# Side-chain swaps in a minibinder for a Nudix hydrolase domain-containing protein

Target sequence: MITFEKDHNKFNFRVAGIAIHNNRILLHTTEKDNFWNLPGGRVEFNESTDQTIIREIKEELNIEAHMNKLLFVNEDFFDYEDKHYHEIGFYYLIDFPDGHEVIEKDGEFKGIEDNGRLIFRWFSLDELRDLNVYPEILKTELIKWKDQDKIQHFIVHQ

Starting binder sequence: HREYTPEEREYYEQIGRIIRLLYNAFQYYGPPDGDDEDEEALFRQFLRNLRENLRARYERYVRERQ

Predicted starting complex, target first:
């Protein structure tokens, strides 16, 4: 896991997958969380960031996703438990296989990891504005995802 | 090698900035200079691989649009 700590300053490097099908994005939560976020994980030294996301999706949903492109790099500065965090997240556009049954699911459904601890749901892109979702840049920056040829870099101070 | 379009040149410059961002984070938050040469070497190798993977994926994207 790529993470560093120096005194009360902590750095994390994460990756997440953005799957958009039928103008809907796939998000997950848990029974304890009051927010939705993207499937993903922390990056390892011996694994590329695109391999990390593909592996995480396979583990969580048993889906062979395909990597498309890097859409966003987000830097998030926040305080938690007396530490100053700097988190860099890579957000990759990924594609599920055409016709896969997961694409047509409605409502909440459980992933397969840890006895279905993760709860998944498709949300229309229009729903994001009123959803408690992280990162919040999804609410405003995802509308033009099809036409995006550049990597967008965001810096958020919480 | 062929001349890059302005869009391609900008994309490769973005990759460079992203790699530098991660390297600067290691410089700031990582172990003090010389304390863990193996971890620094592993991270530098990771960054080299990341740079090449991002470039290769972009090249595939450009080729598939032609």
């Amino acid at each position: 896991m790529i993470t560093f700590e120096k005194d009360h300053n902590k750095f994390n490097f994460r990756v997440a997958g953005i799957a958009i099908h039928n103008n809907r994005i796939l998000l997950h939560t848990t029974e304890k969380d009051n927010f939705w976020n993207l499937p993903g994980g922390r990056v390892e030294f011996n694994e590329s960031t695109d391999q990390t996301i593909i592996r995480e999706i396979k583990e969580e949903l048993n889906i062979e996703a395909h990597m498309n492109k890097l859409l966003f790099v987000n830097e998030d500065f926040f305080d938690y438990e007396d530490k100053h965090y700097h988190e860099i997240g890579f957000y990759y556009l990924i594609d599920f296989p055409d016709g896969h049954e997961v694409i047509e699911k409605d409502g909440e459904f459980k992933g397969i990891e840890d006895n279905g601890r993760l709860i998944f749901r498709w949300f229309s892109l229009d729903e994001l504005r009123d959803l408690n979702v992280y990162p919040e840049i999804l609410k405003t920056e995802l509308i033009k995802w099809k036409d995006q040829d550049k990597i967008q870099h965001f810096i958020v101070h919480q | 090698h062929r001349e890059y379009t302005p869009e391609e040149r900008e994309y490769y410059e973005q990759i460079g900035r992203i790699i530098r961002l991660l390297y600067n984070a290691f410089q700031y938050y990582g172990p003090p200079d010389g304390d863990d040469e193996d971890e620094e070497a592993l991270f530098r190798q990771f960054l080299r691989n990341l740079r090449e993977n991002l470039r290769a994926r972009y090249e595939r994207y450009v080729r598939e649009r032609q």

The binder has 66 residues and lays two helices across a site formed largely by the target's strands. The site includes the target's hydrophobic Phe4, Phe11, Phe13, Phe45, Val73, Ile88 and Phe90, along with polar residues such as Asp50, Glu75 and His86.

All structures and effects described here are computational predictions about the interface, with nothing measured. Each variant is compared with the parent sequence, meaning the best design up to that point.

## Lysine in place of Leu50

Lysine in place of the binder's Leu50 is predicted to destabilize the complex severely. The leucine, in the second helix, rests against the target's Thr49 and Phe90, whereas the lysine variant has no reliably modelled binding position. Burying a charge on this surface is probably costly, though there are no dependable new contacts to confirm it.

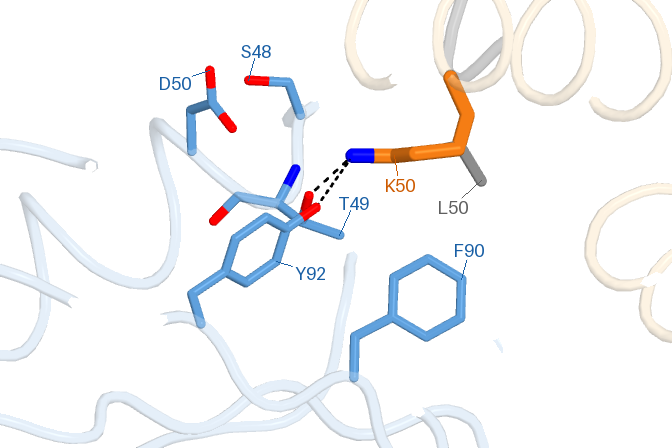
Lysine (orange) in place of Leu50 (gray), with the target's Thr49, Asp50, Phe90 and Tyr92 in blue. Each close-up shows one of several predicted models, with close polar atoms joined by dashes; the text counts only contacts that most of the models share.

## Arginine in place of Glu39

With arginine in place of Glu39, predicted affinity is essentially unchanged. The glutamate, also in the second helix, only grazes the target's Phe4 and Phe45. Arginine lies against both rings and forms a hydrogen bond to the backbone of the target's Thr3, but the binder's Leu54 loses contact with the target's Tyr92. Gains and losses may cancel, and Glu39 stays.

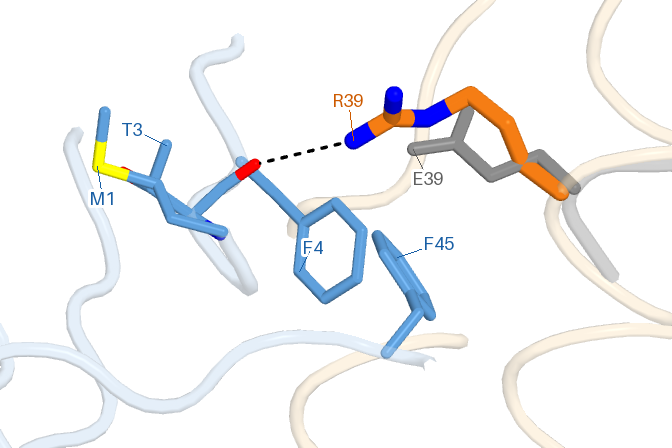
Arginine in place of Glu39, near the target's Thr3, Phe4 and Phe45.

## Threonine in place of Ile18

Threonine in place of Ile18 is predicted to weaken binding. From the first helix, isoleucine reaches the target's Val73, Phe90 and Ile151, while threonine keeps only Phe90. The smaller, more polar side chain appears to leave this hydrophobic patch underfilled.

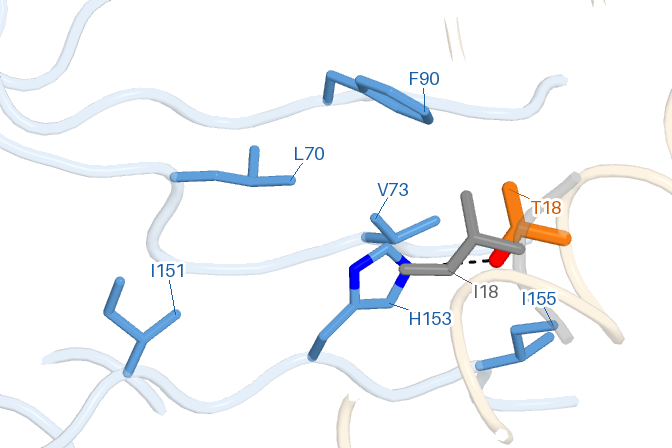
Threonine in place of Ile18, near the target's Val73, Phe90 and Ile151.

## Histidine in place of Tyr29

Histidine in place of Tyr29 makes the modelled interaction much weaker. At the end of the first helix, tyrosine touches the target's Asn9, Phe11 and His86 and forms a hydrogen bond with that histidine. The new ring retains only Phe11, and the binder's Leu22 also slips off the target's Phe90. Histidine probably lacks the reach of tyrosine and its hydroxyl.

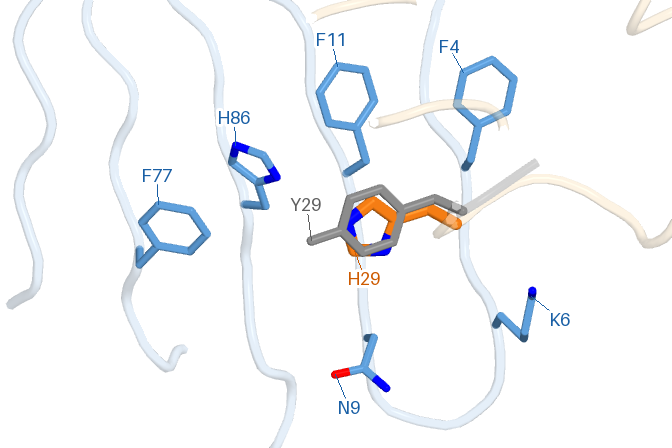
Histidine in place of Tyr29, near the target's Asn9, Phe11 and His86.

## Arginine in place of Asn53

Arginine in place of Asn53 is predicted to strengthen binding. The asparagine, in the second helix, hardly reaches the target's Ser48 and Asp50. The longer, positively charged arginine forms a salt bridge with Asp50 and lies against the target's Gln51. The binder's Arg57 gives up its own bridge to Asp50, so position 53 may simply be better placed to serve that aspartate. Arg53 joins the parent sequence.

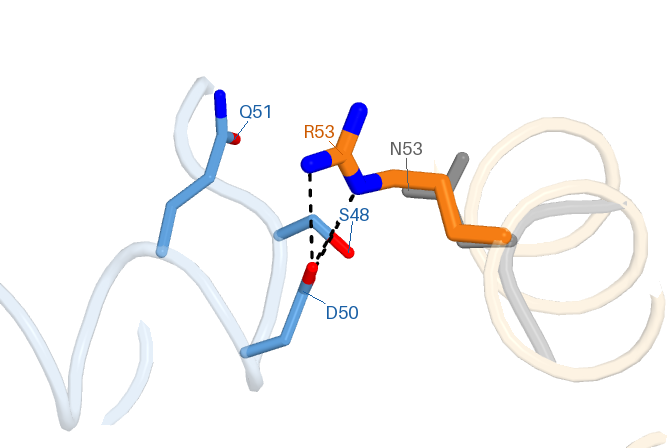
Arginine in place of Asn53, near the target's Ser48, Asp50 and Gln51.

## Glutamate in place of Leu42

Glutamate in place of Leu42 leaves the modelled interaction about as strong as before. Both side chains extend from the second helix to touch the target's Phe45. Glutamate may do so with its methylene groups while its charge stays in water. Leu42 is retained.

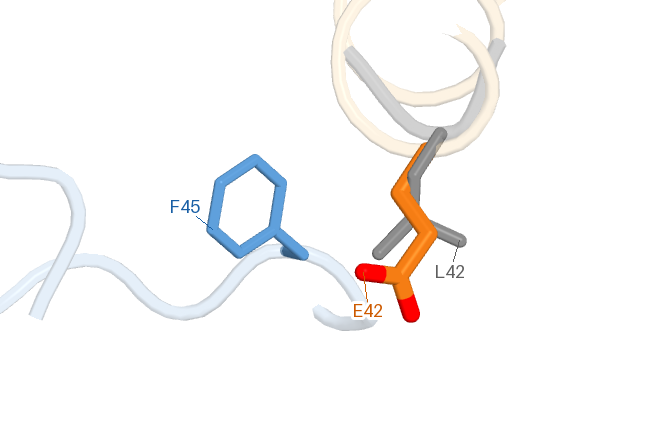
Glutamate in place of Leu42, beside the target's Phe45.

## Glutamate in place of Leu21

With glutamate in place of Leu21, predicted affinity falls sharply. This first-helix leucine sits against the target's Glu75 and Ile88. Glutamate loses that packing and brings its negative charge close to Glu75, where repulsion is likely. Hydrogen bonds also disappear elsewhere, from the binder's Tyr29 to the target's His86 and from the binder's Arg57 to the backbone of the target's Met67.

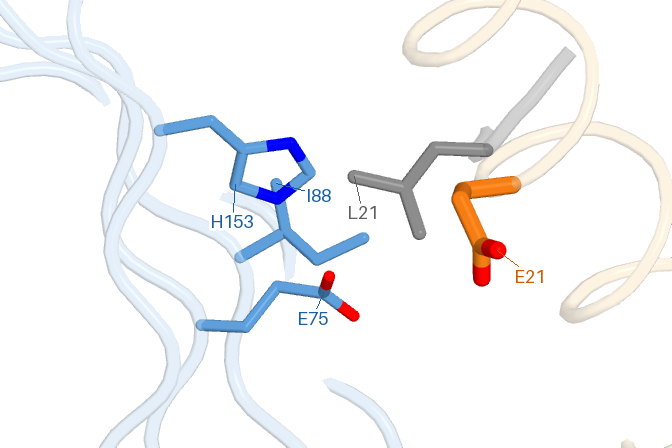
Glutamate in place of Leu21, near the target's Glu75 and Ile88.

## Leucine in place of Gly30

Leucine in place of Gly30 is predicted to diminish binding greatly. The glycine, in the loop after the first helix, only brushes the target's Phe4 and Lys6, and leucine finds no stable partner. The neighboring Tyr29 loses its packing and hydrogen bond with the target's His86 and settles against the target's Glu5 and Lys6 instead. Glycine allows backbone angles that other residues resist, so it may be needed to position the tyrosine.

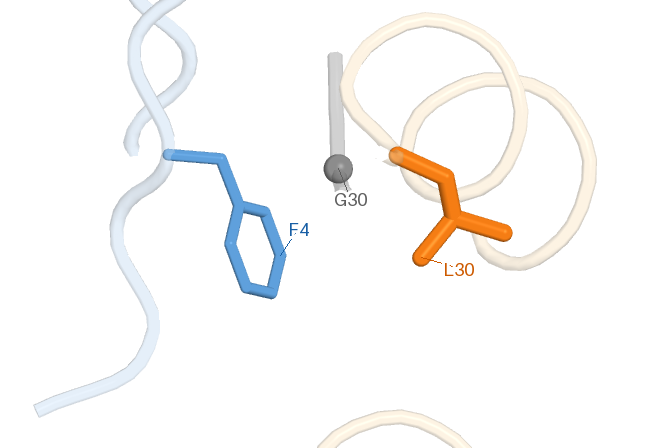
Leucine in place of Gly30, near the target's Phe4.

## Tyrosine in place of Arg53

Tyrosine in place of Arg53 is predicted to destabilize the complex considerably. The ring touches the target's Asp50 and Tyr92, and the binder's Arg57 gains a hydrogen bond to the backbone of the target's Asn68. These apparently cannot make up for losing the salt bridge to Asp50 and the contact with the target's Gln51.

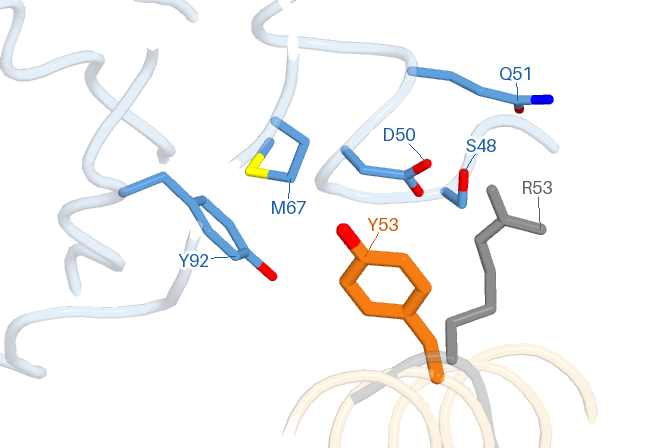
Tyrosine in place of Arg53, near the target's Asp50, Gln51 and Tyr92.

## Phenylalanine in place of Leu21

Phenylalanine in place of Leu21 leaves the modelled interaction far weaker. The ring keeps leucine's contacts with the target's Glu75 and Ile88 and adds Phe11 and His86, while the binder's Tyr61 gains a hydrogen bond to the target's Lys69. The contacts alone do not explain the result. One possibility is that the bulkier ring crowds a space that suits leucine.

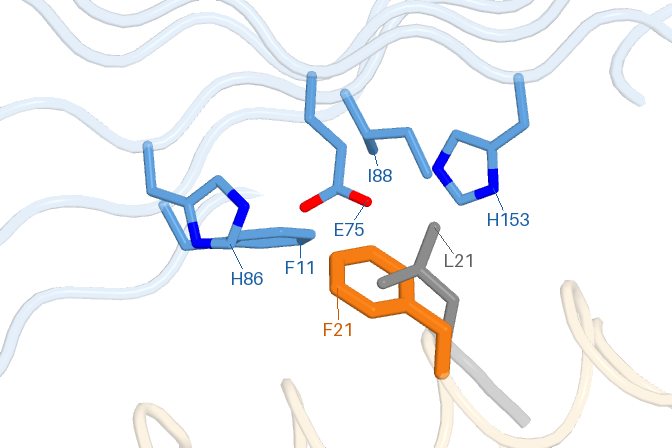
Phenylalanine in place of Leu21, near the target's Phe11, Glu75, His86 and Ile88.

## Leucine in place of Glu39

Leucine in place of Glu39 is predicted to boost binding. Where glutamate only skims the target's Phe4 and Phe45, leucine settles against Phe45. Since arginine also reached that ring with no net benefit, the gain may come from covering it with an uncharged, hydrophobic group. The parent sequence now carries Leu39 as well as Arg53.

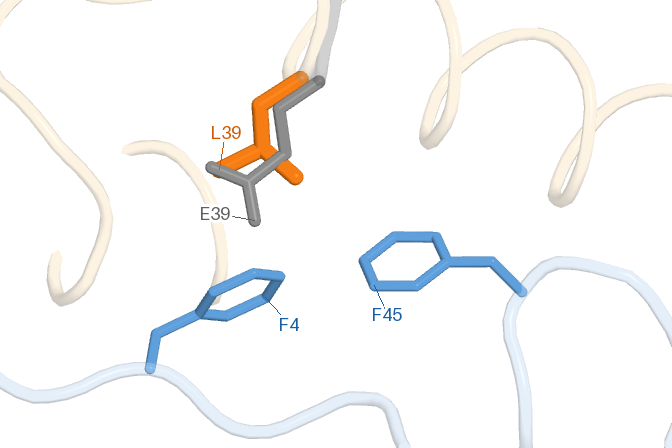
Leucine in place of Glu39, near the target's Phe4 and Phe45.

## Glutamate in place of Leu42, alongside Leu39

On this parent sequence, glutamate in place of Leu42 has little effect on predicted affinity. Either residue still touches the target's Phe45, so having leucine nearby at position 39 does not seem to make position 42 more selective. The swap is not kept.

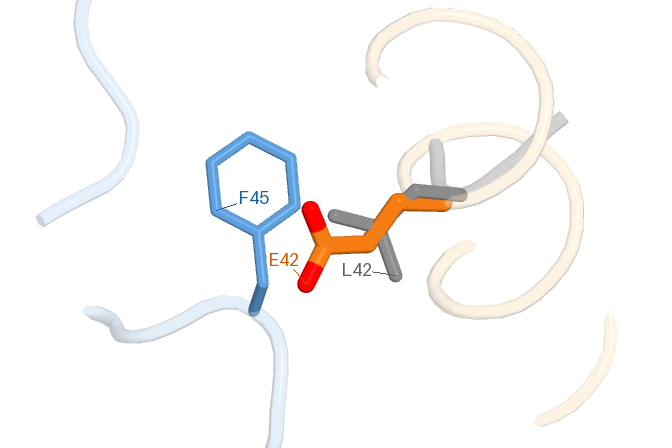
Glutamate in place of Leu42, shown with the target's Phe45.

## Leucine in place of Val62

Leucine in place of Val62 is predicted to be roughly neutral for binding. Neither residue makes lasting contact with the target from this spot late in the second helix, so the extra carbon presumably has nothing to act on. Val62 remains.

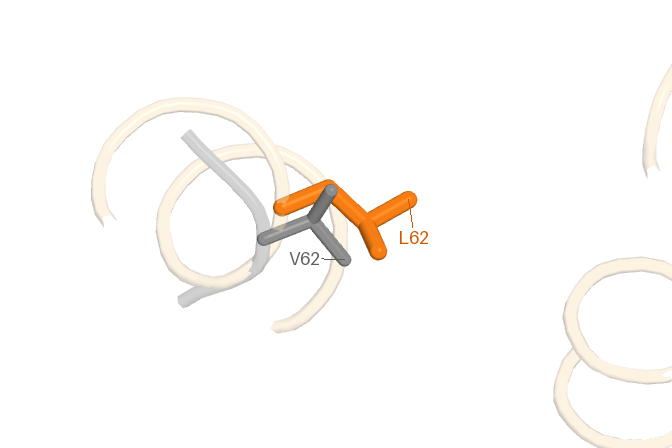
Leucine in place of Val62, with no target residue close enough to be drawn.

## Lysine in place of Tyr58

With lysine in place of Tyr58, the modelled interaction gets weaker. Neither side chain at this second-helix position holds a consistent target contact, but the binder's Tyr11 loses its packing against the target's Lys150. The effect is probably indirect: Tyr58 may help support the binder residues that do face the target.

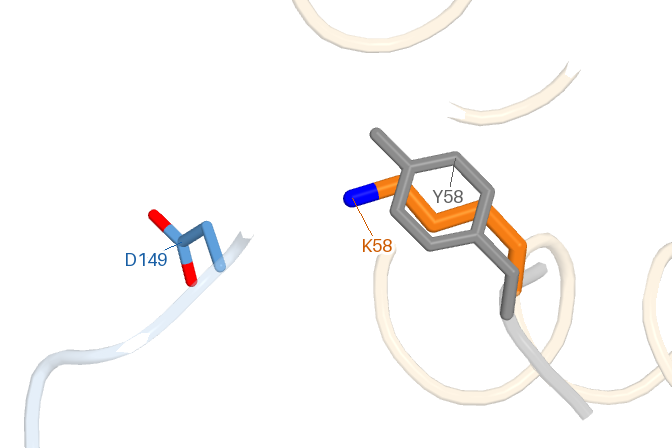
Lysine in place of Tyr58, near the target's Asp149.

## Histidine in place of Arg53

Histidine in place of Arg53 is predicted to weaken binding substantially. It touches only the target's Ser48, giving up both the Asp50 salt bridge and the Gln51 contact. Histidine is shorter than arginine and mostly uncharged at neutral pH. Together with asparagine and tyrosine, it suggests that this position needs both reach and positive charge.

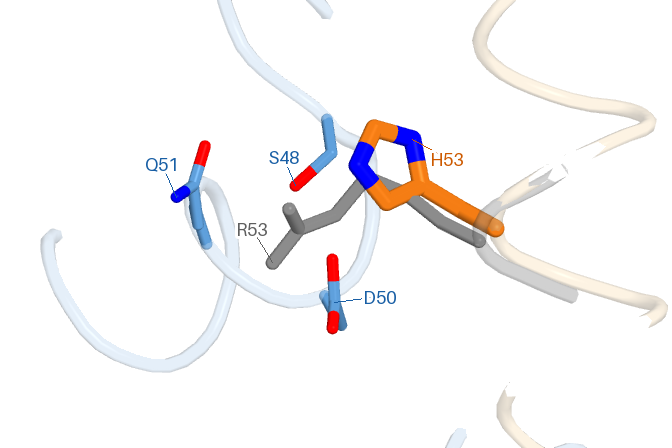
Histidine in place of Arg53, near the target's Ser48, Asp50 and Gln51.

## Glutamine in place of Leu42

With glutamine in place of Leu42, predicted affinity holds about level. The neutral amide side chain keeps the contact with the target's Phe45, consistent with a partly exposed position that accepts polar groups. The parent sequence is unchanged.

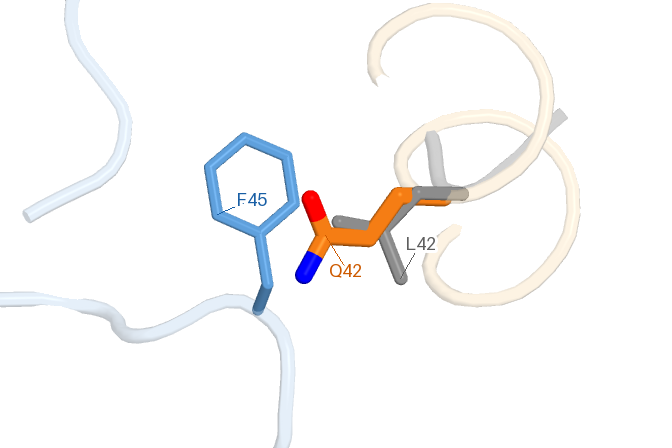
Glutamine in place of Leu42, beside the target's Phe45.

## Methionine in place of Leu42

Methionine in place of Leu42 makes no appreciable difference to the modelled interaction. This flexible hydrophobic side chain meets the target's Phe45 as leucine, glutamate and glutamine do, so the contact seems to ask for little more than a few carbons. Leucine stays.

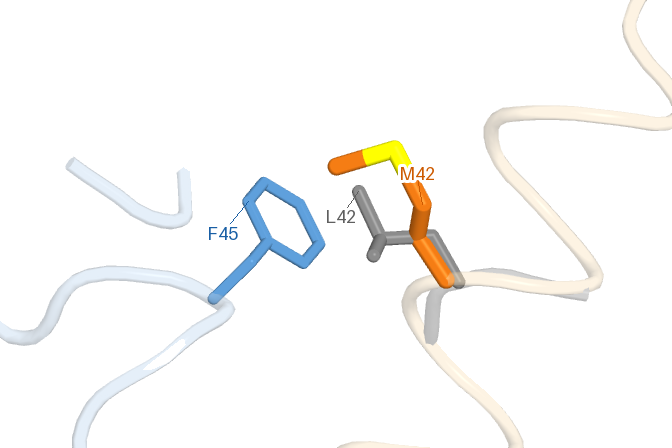
Methionine in place of Leu42, beside the target's Phe45.

## The final design

The best design carries arginine in place of Asn53 and leucine in place of Glu39. Its interface is modelled with confidence, and it is predicted to bind far more strongly than the starting design.

Final binder sequence: HREYTPEEREYYEQIGRIIRLLYNAFQYYGPPDGDDEDLEALFRQFLRNLRERLRARYERYVRERQ

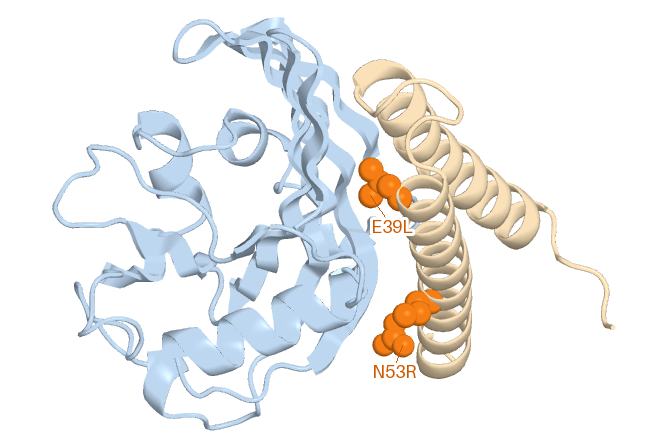
The whole final complex, with the target in pale blue, the binder in pale orange and the changed side chains, Leu39 and Arg53, as orange spheres.

## What this target wants from a binder

The predictions favor a well-fitted hydrophobic center: the binder's Ile18 against the target's Val73, Phe90 and Ile151, its Leu21 against the target's Glu75 and Ile88, and its Leu50 against the target's Thr49 and Phe90. The binder's Leu22, Phe26, Phe43 and Phe46 extend this surface, although no swap tests them.

Around that center, the models favor tyrosine at binder position 29 to hydrogen-bond with the target's His86, followed by glycine at 30. They also prefer arginine at 53 to pair with the target's Asp50, and leucine at 39 to cover the target's Phe45. Binder position 42 tolerates every replacement tried, and 62 accepts valine or leucine.

The predictions argue against lysine at binder position 50, a small polar residue at 18, and either an acid or a bulky ring at 21. They also disfavor histidine at 29, leucine at 30, and trading the arginine at 53 for an uncharged ring. Tyr58 appears worth keeping even though it has no lasting contact with the target.